# Editing a nanobody against the ribonuclease VapC

An asparagine in a helix of VapC, a ribonuclease from Gammaproteobacteria, meets the starting nanobody backbone to backbone, beside a patch of hydrophobic side chains. All structures and outcomes here are computed predictions, untested by experiment.

Target: MGLIIDTNVFIDAENGRLELGAIPVLQTEPVFIPAITVSELLTGVKLAKTPEEYMHRHAYAESILNSIPVLDFDTEVARTYAELYAQALGQQRRSNLNVHDLQIAATALVQGYSILTTNVDDFKGVPGVRLVSPYALQGNTIHEDQASYSQSS

Starting nanobody: QVQLQESGGGLVQAGGSLRLSCAASGSTKRFSKNGWYRQAPGKQRELLASINIFGSTNYADSVKDRFTISRDNAKNTVYLQINSLKPEDTAVYYCNSIRQRTADDSEHYWGQGTQVTVSS

Backbone model:
């Protein structure tokens, strides 16, 4: 079973809110990142406001890109994305529409992989995706005001 | 082509220590998982330790607390520190590196091995 890591997982890890080495599913499953995550990480590098911030973000982004295989946004993914996007527009979900999340979902659907994300609600309503929350696996944050989803491990 | 080369083996007295190294060449990308195995004469190859890209390690029960795997990403090198050596640890030690292609398909690379001999 393959696992696609959403950008927000890396952001929370960089900020110290997640310890990636302690998340069991990351130790047992093959991991991948979608092409849109590459663009999001590199955009964050370019938006750094100080040289120290730039260096930190650049080193972090490069460590990810050199270690985790990237899944391309090719024609098959684009066809799947078009169906998801048309469905979202037909449902008039403009206020909740996130084209980056739809690209991640399309990539996951084409590959048959699960998505690891800090906010499973971002993908609610996308048919067929499997979602895993890293916070549900990190101990005692599960039982409080977090929206409940089945987790896999 | 990716090549792995082990070093650091040799003859050591019981109770001693060695540090094995596995240097990778011919690769432009890092590996998703690295491991150390050993094979004694007449026995099956045995996984001893592994380390993934997130730094999480795993050890066989037989070597837990005596062996430590580590990685230096800048040098593209994986280490196995082997302490409190016993004659039973005598074997050829192999490094293994894995590059993930798909969820169901990975590339495995092996070194040629380094001999560790523990005398009583």
């Amino acid at each position: 079973m393959g696992l696609i890591i959403d950008t927000n997982v890396f952001i929370d890890a960089e900020n110290g809110r997640l310890e990636l080495g302690a998340i069991p599913v990351l130790q047992t499953e093959p991991v991948f990142i979608p092409a849109i995550t590459v663009s999001e990480l590199l955009t964050g590098v370019k938006l750094a406001k100080t040289p120290e911030e730039y260096m930190h973000r650049h080193a972090y982004a490069e460590s990810i890109l050199n270690s985790i295989p990237v899944l391309d946004f090719d024609t098959e993914v684009a066809r799947t994305y078009a169906e998801l996007y048309a469905q979202a527009l037909g449902q008039q979900r403009r206020s909740n529409l996130n084209v980056h999340d739809l690209q991640i979902a399309a990539t996951a659907l084409v590959q048959g992989y699960s998505i690891l994300t800090t906010n499973v609600d971002d993908f609610k309503g996308v048919p067929g995706v499997r979602l895993v929350s890293p916070y549900a696996l990190q101990g005692n944050t599960i039982h409080e005001d977090q929206a409940s989803y089945s987790q896999s491990s | 082509q990716v090549q792995l080369q082990e070093s650091g083996g040799g003859l050591v007295q019981a109770g001693g220590s060695l540090r094995l190294s596995c240097a990778a060449s011919g690769s432009t990308k890092r590996f998703s998982k690295n491991g150390w195995y050993r094979q004694a004469p007449g026995k099956q190859r045995e996984l001893l330790a592994s380390i993934n890209i997130f730094g999480s390690t795993n050890y066989a029960d037989s070597v837990k607390d005596r062996f430590t795997i580590s990685r230096d990403n800048a040098k593209n090198t994986v280490y196995l520190q082997i302490n409190s050596l016993k004659p039973e640890d005598t074997a050829v030690y192999y490094c293994n590196s894995i590059r993930q292609r798909t969820a169901d398909d990975s590339e495995h690379y092996w070194g040629q091995g380094t001999q560790v001999t523990v005398s009583s």

Numbering runs sequentially along each chain, without an antibody scheme. Each trial edits the reference, the best design so far.

Initially, the binder's CDR1 loop hydrogen-bonds to the target's Ser63, Asn66 and Ser67. CDR2 rests on the hydrophobic patch and bonds to target Gln27, while CDR3 lies against target Pro30, Phe32 and Tyr113.

## R30G/R101L

Q: What happens when arginines become glycine in CDR1 and leucine in CDR3?

A: The modelled interface improves, and both edits enter the reference. The contacts do not explain why: Gly30 gives up the arginine's hydrogen bonds to target Ser63, Asn66 and Ser67, and position 101 only grazes target Phe32 either way.

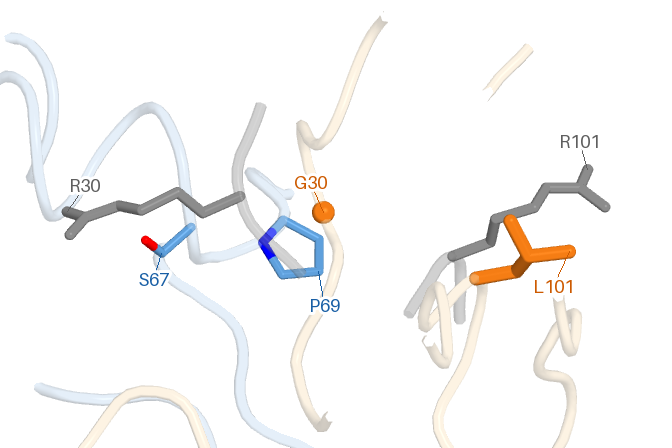
R30G/R101L near target Ser67 and Pro69, with the old binder overlaid on the new pose, old side chains gray, new ones orange and target residues blue. In every panel, a dashed line is a polar contact in that particular model; the description keeps to bonds found in a majority of the models.

## S56Y/T102G/A103G

Q: How does a CDR2 tyrosine fare alongside two CDR3 glycines?

A: The edits are predicted to destabilize the complex greatly, leaving no reliable pose. Ser56 packs against target Gly21 and Gln27, where tyrosine may be too large. Glycines could also loosen the loop that holds Ala103 against target Tyr113.

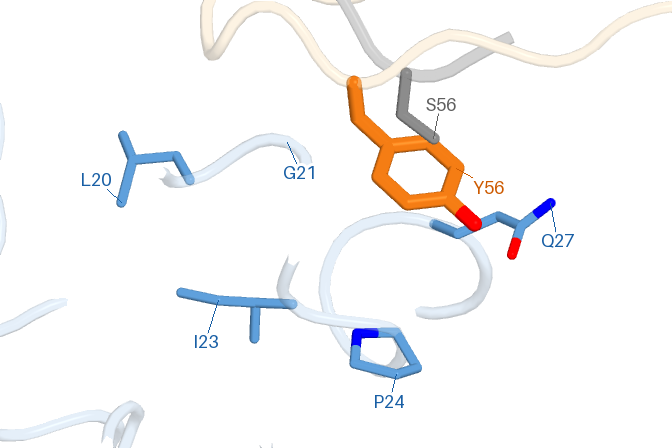
S56Y near target Leu20, Gly21 and Gln27.

## I53K/T102A/A103L

Q: What about lysine in CDR2, with alanine and leucine in CDR3?

A: The modelled interface deteriorates sharply, and the binder cannot be placed with confidence. Lysine brings charge where Ile53 packs on target Ser67 and Ile68, and leucine may crowd target Tyr113. Thr102 makes only glancing contact.

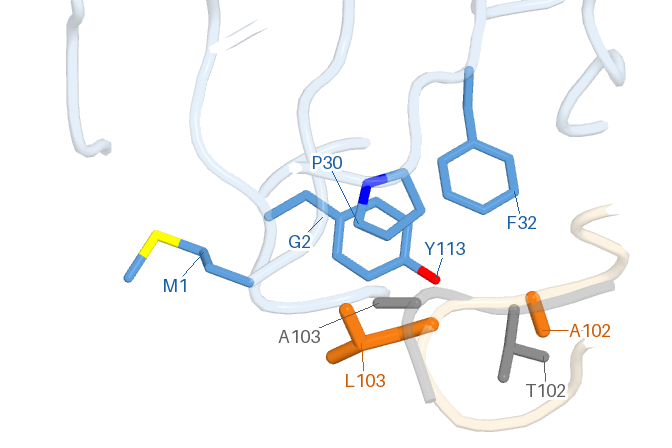
A103L/T102A near target Pro30, Phe32 and Tyr113.

## T28V/F54M/N58A

Q: What follows from valine in CDR1, plus methionine and alanine in CDR2?

A: This is expected to hurt badly, and no dependable pose emerges. Thr28 and Asn58 contribute little contact, whereas Phe54 packs on target Leu20, Leu26, Val31 and Ile68. Trading its rigid ring for flexible methionine is the likeliest cause.

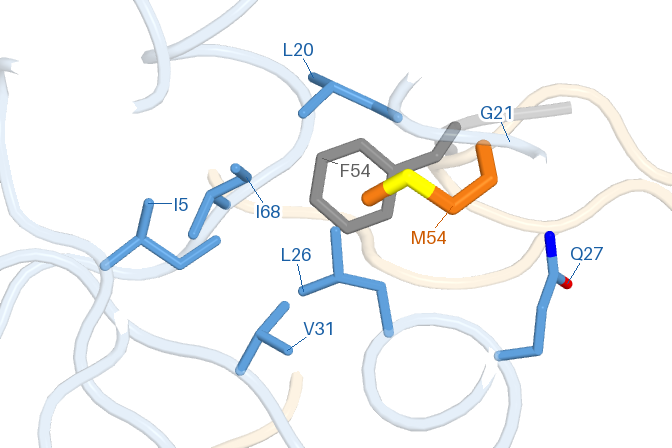
F54M among target Ile5, Leu20, Leu26, Val31 and Ile68.

## S56A

Q: Does removing the hydroxyl from CDR2's Ser56 matter?

A: The prediction is essentially unchanged, so serine stays. Alanine loses contact with target Gly21 but still packs on Gln27, suggesting that the hydroxyl is dispensable.

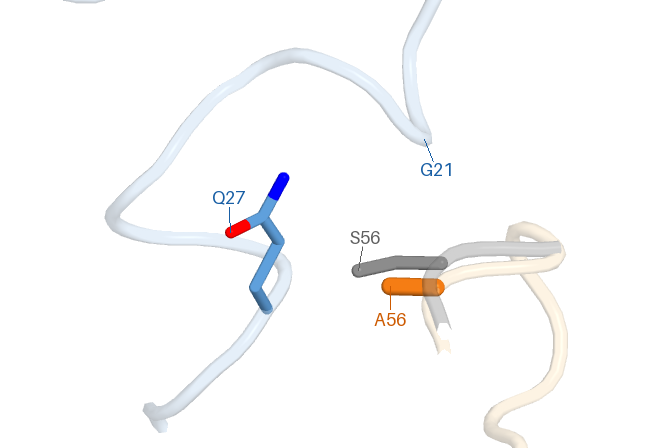
S56A beside target Gly21 and Gln27.

## T28I

Q: What does isoleucine do in place of CDR1's Thr28?

A: It makes little predicted difference and is not adopted. Both residues merely brush target Asn66, although binder Ala103 gains packing on target Met1.

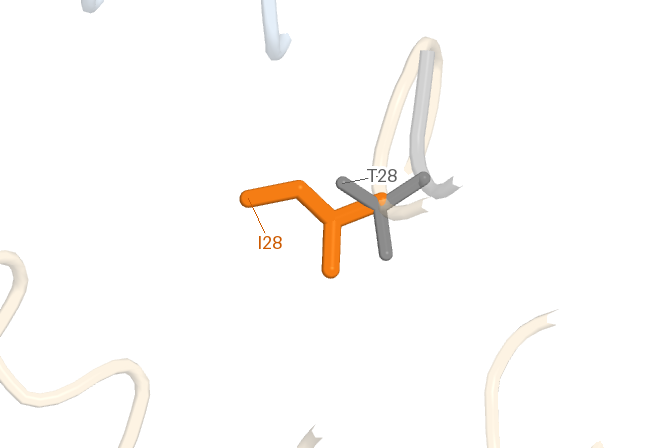
T28I, with no target residue close enough to draw.

## S56K/A103D

Q: How do a CDR2 lysine and a CDR3 aspartate fare?

A: The modelled interface deteriorates, and the reference stands. Lys56 keeps target Gln27 but loses Gly21. Asp103 adds a hydrogen bond to target Tyr113 and packs on Met1 and Pro30. Stripping water from charged groups may cost more than those contacts repay.

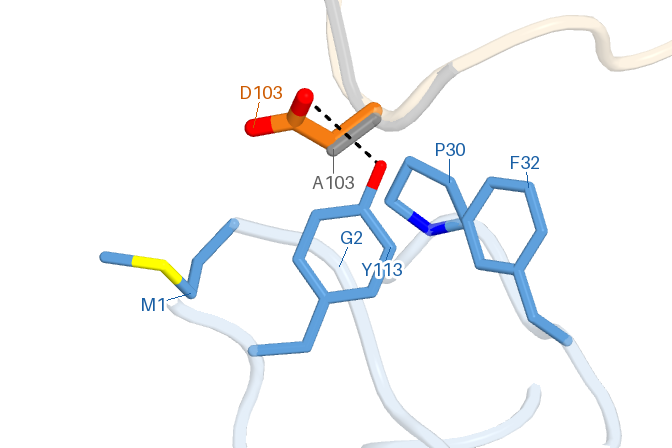
A103D near target Met1, Pro30 and Tyr113.

## I53L/L101S

Q: What if CDR2's Ile53 becomes leucine and CDR3's Leu101 becomes serine?

A: The pair is predicted to destabilize the complex strongly. Leucine, branched differently, keeps target Ile68 but loses Ser67, while Ser101 still just skims target Phe32. Fit against Ser67 may matter, though neither edit is isolated.

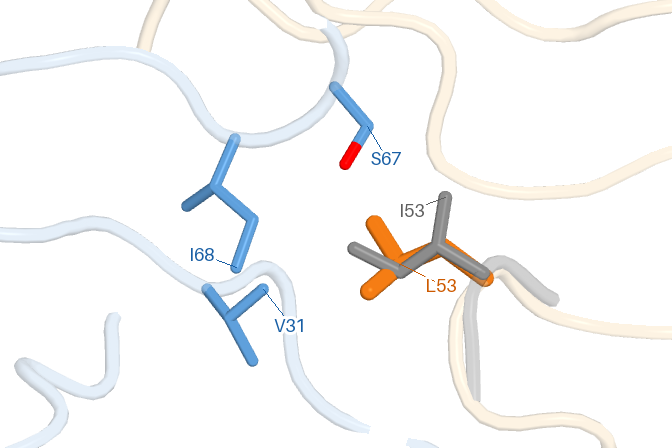
I53L near target Val31, Ser67 and Ile68.

## T28H

Q: What does histidine change at CDR1 position 28?

A: The modelled interface holds level, and threonine remains. Histidine also only grazes target Asn66, so this position seems peripheral.

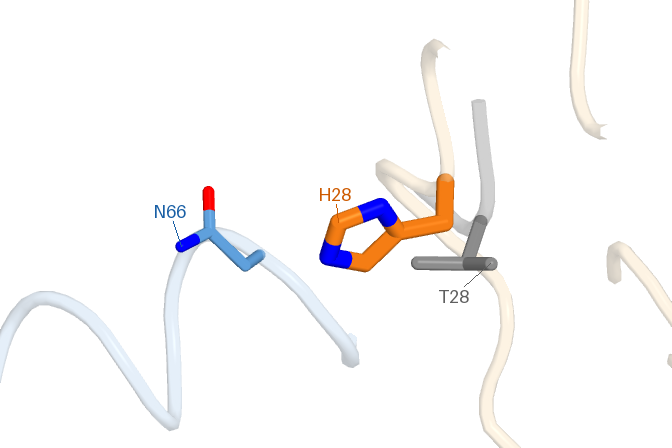
T28H beside target Asn66.

## N52A/S56D/L101V

Q: What comes of alanine and aspartate in CDR2, with valine in CDR3?

A: They are expected to hurt considerably. Ala52 cannot make the asparagine's hydrogen bond to the backbone of target Leu26, Asp56 puts charge against target Gln27, and binder Phe54 shifts from target Val31 to Phe10. Val101 stays marginal, so the CDR2 edits are the likelier cause.

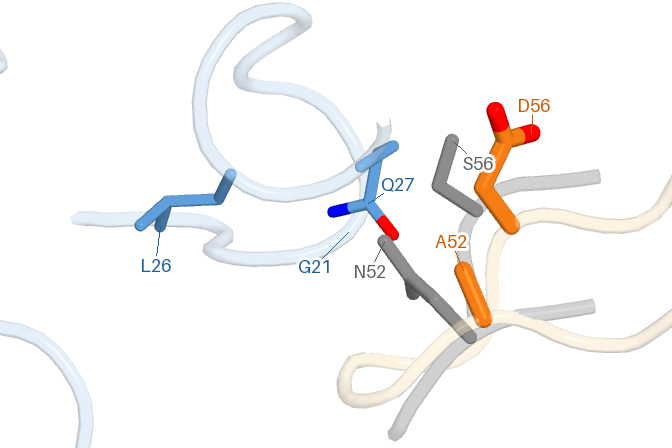
S56D/N52A near target Gly21, Leu26 and Gln27.

## S56G/A103I

Q: How does glycine in CDR2 combine with isoleucine in CDR3?

A: The modelled interface deteriorates severely, with no trustworthy pose. Glycine removes the side chain resting on target Gly21 and Gln27, and branched isoleucine may disturb the backbone hydrogen bond from position 103 to target Tyr113.

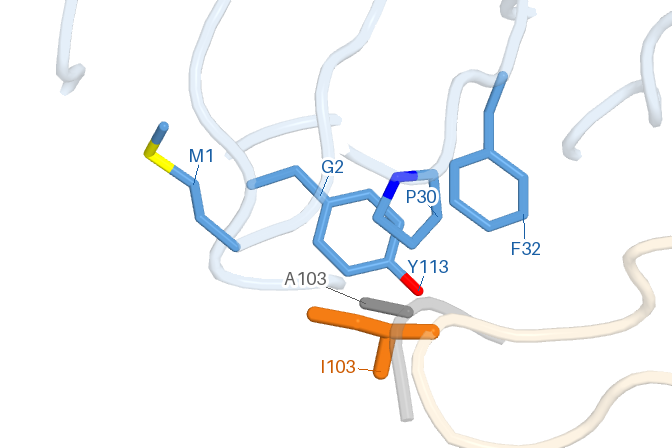
A103I near target Pro30, Phe32 and Tyr113.

## T28I/K29R/I53A

Q: What happens with isoleucine and arginine in CDR1, and alanine in CDR2?

A: The edits are predicted to stabilize the complex greatly, and all are carried forward. Lys29 scarcely reaches the target, but Arg29 forms a salt bridge with target Glu62, packs on Leu65 and hydrogen-bonds to Asn66. Binder Gly30 and Phe31 gain backbone bonds to target Leu65 and Asn66, respectively.

Ala53 keeps target Ser67 and releases Ile68, perhaps letting CDR1 settle closer. Binder Asn52 switches its bond to target Gln27, which Ser56 no longer packs against. Since T28I alone is neutral, K29R, I53A or both probably drive the gain.

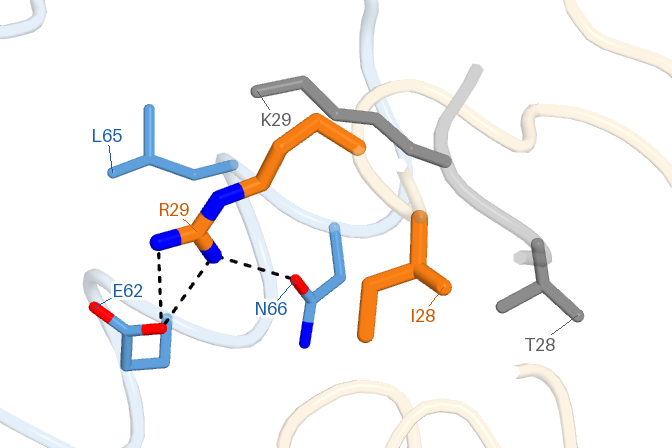
K29R/T28I near target Glu62, Leu65 and Asn66.

## R29H/G30P/A53H

Q: What about histidine and proline in CDR1, with histidine in CDR2?

A: The modelled interface deteriorates markedly. His29 loses the arginine's contacts. The binder's new proline and His53 both pack on the target, yet the backbone bonds from positions 30 and 31 disappear. Proline lacks an amide hydrogen and restricts the backbone, which may spoil that pairing.

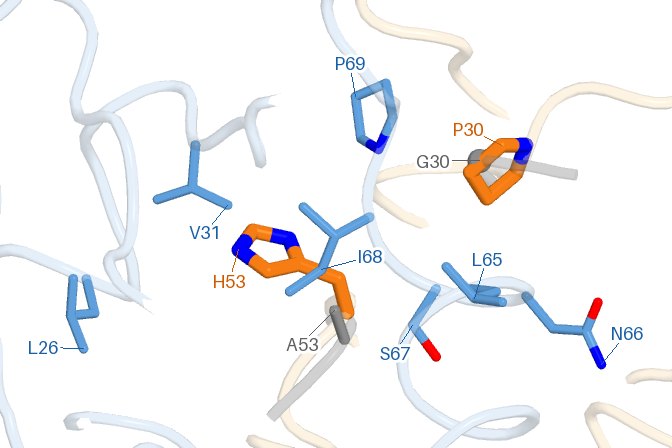
G30P/A53H near target Val31, Leu65, Asn66 and Ser67.

## I28A/G30R/D104P

Q: What if arginine returns to position 30, with alanine nearby and proline in CDR3?

A: This is expected to hurt substantially. Arg30 packs on target Asn66 without glycine's backbone bonds, and binder Arg29 loses its hold on target Glu62, Leu65 and Asn66. Positions 28 and 104 shed only faint contacts, so this loop arrangement may depend on glycine.

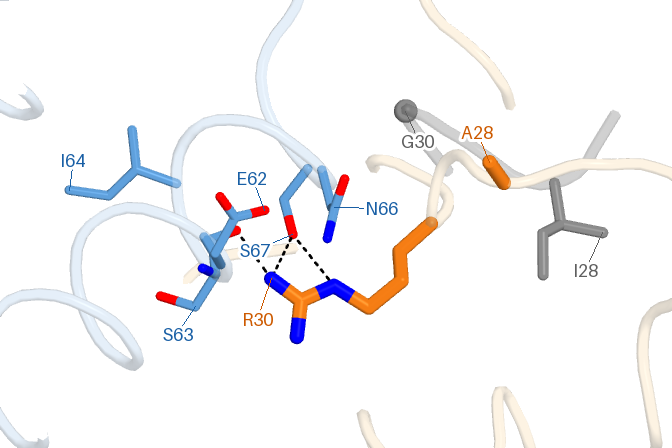
G30R/I28A near target Glu62, Asn66 and Ser67, with the old binder overlaid on the new pose.

## R29A/G30Q/Q100F

Q: How do alanine and glutamine in CDR1 fare with phenylalanine in CDR3?

A: A large destabilization is predicted, and the pose becomes uncertain. The edits remove the salt-bridging arginine and its flexible neighbour, and put a ring where Gln100 packs on target Pro30 and Phe32. Any could be responsible.

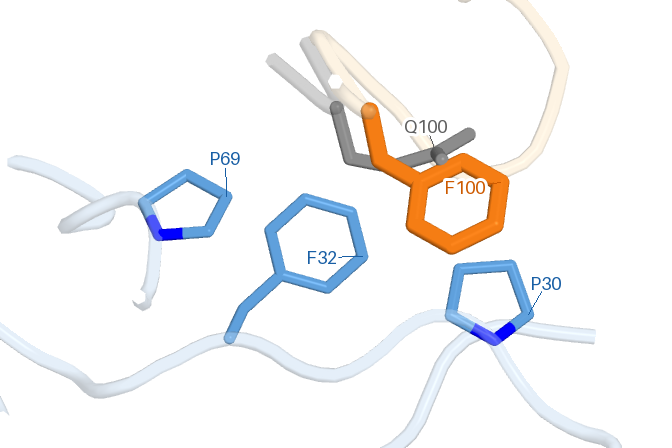
Q100F near target Pro30, Phe32 and Pro69.

## H108N

Q: Does asparagine in place of CDR3's His108 matter?

A: It is expected neither to help nor to hurt, and histidine stays. Neither residue touches the target consistently.

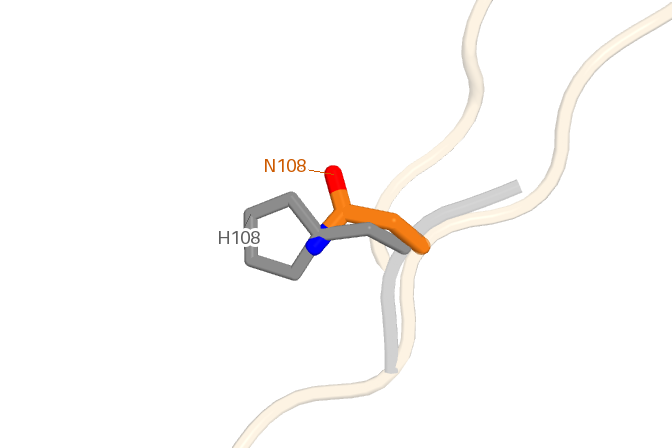
H108N, with no target residue close enough to draw.

## K33I

Q: What does isoleucine do in place of CDR1's Lys33?

A: The modelled interface improves, and the edit is kept. Neither side chain has lasting target contact, so the effect is presumably indirect, perhaps through loop shape. Binder Asn73 and Ala103 gain packing on target Ser67 and Pro30, respectively, while binder Arg71 loses its bond to target Asn66.

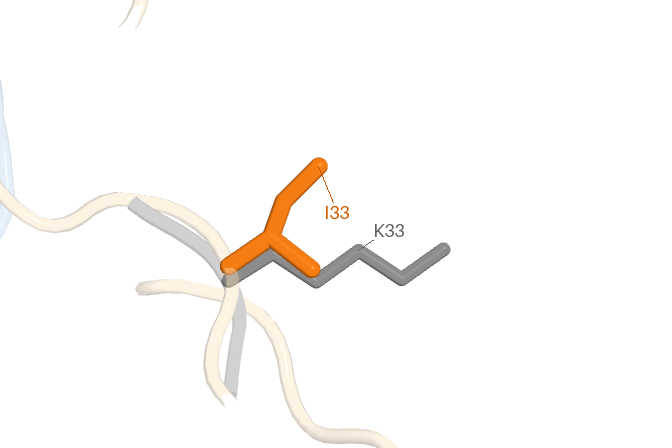
K33I, with no target residue close enough to draw.

## The final design

The best design carries T28I/K29R/R30G/K33I/I53A/R101L. Its modelled interface is confident and greatly improved over the start.

Final nanobody: QVQLQESGGGLVQAGGSLRLSCAASGSIRGFSINGWYRQAPGKQRELLASINAFGSTNYADSVKDRFTISRDNAKNTVYLQINSLKPEDTAVYYCNSIRQLTADDSEHYWGQGTQVTVSS

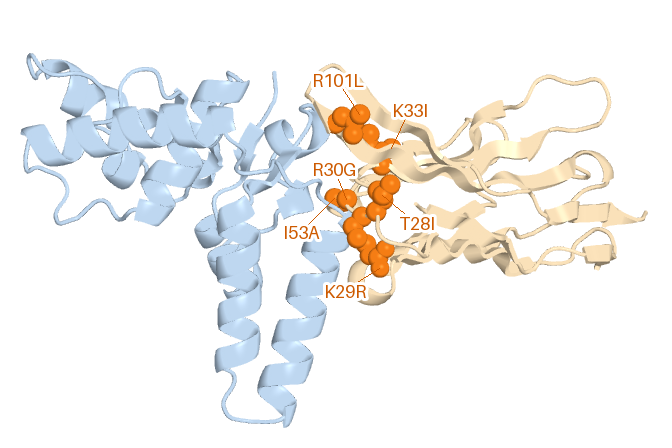
The final complex, target pale blue and binder pale orange, with side chains that differ from the start as orange spheres.

## What VapC wants from a binder

The predictions favor a CDR1 whose residues 30 to 32 pair backbone to backbone with target Leu65, Asn66 and Ser67. Glycine suits binder position 30 and arginine position 29, which bonds to target Asn66, although its Glu62 salt bridge is not evident in the final model. Isoleucine is preferred to lysine at 33, and framework Asn73, Ala74 and Asn76 also contact the target helix.

In CDR2, they favor aromatic Phe54 against target Ile5, Leu20, Leu26, Val31 and Ile68, small Ala53 against Ser67, and hydrogen-bonding Asn52 at Gln27. In CDR3, Gln100 rests on target Phe32, and compact Ala103 fits against target Pro30 and Tyr113.

They disfavor replacing binder Arg29, Gly30 or Phe54, and putting bulk, charge or glycine at 56 or 103, though these warnings all come from combined edits. Positions 28 and 108 appear tolerant.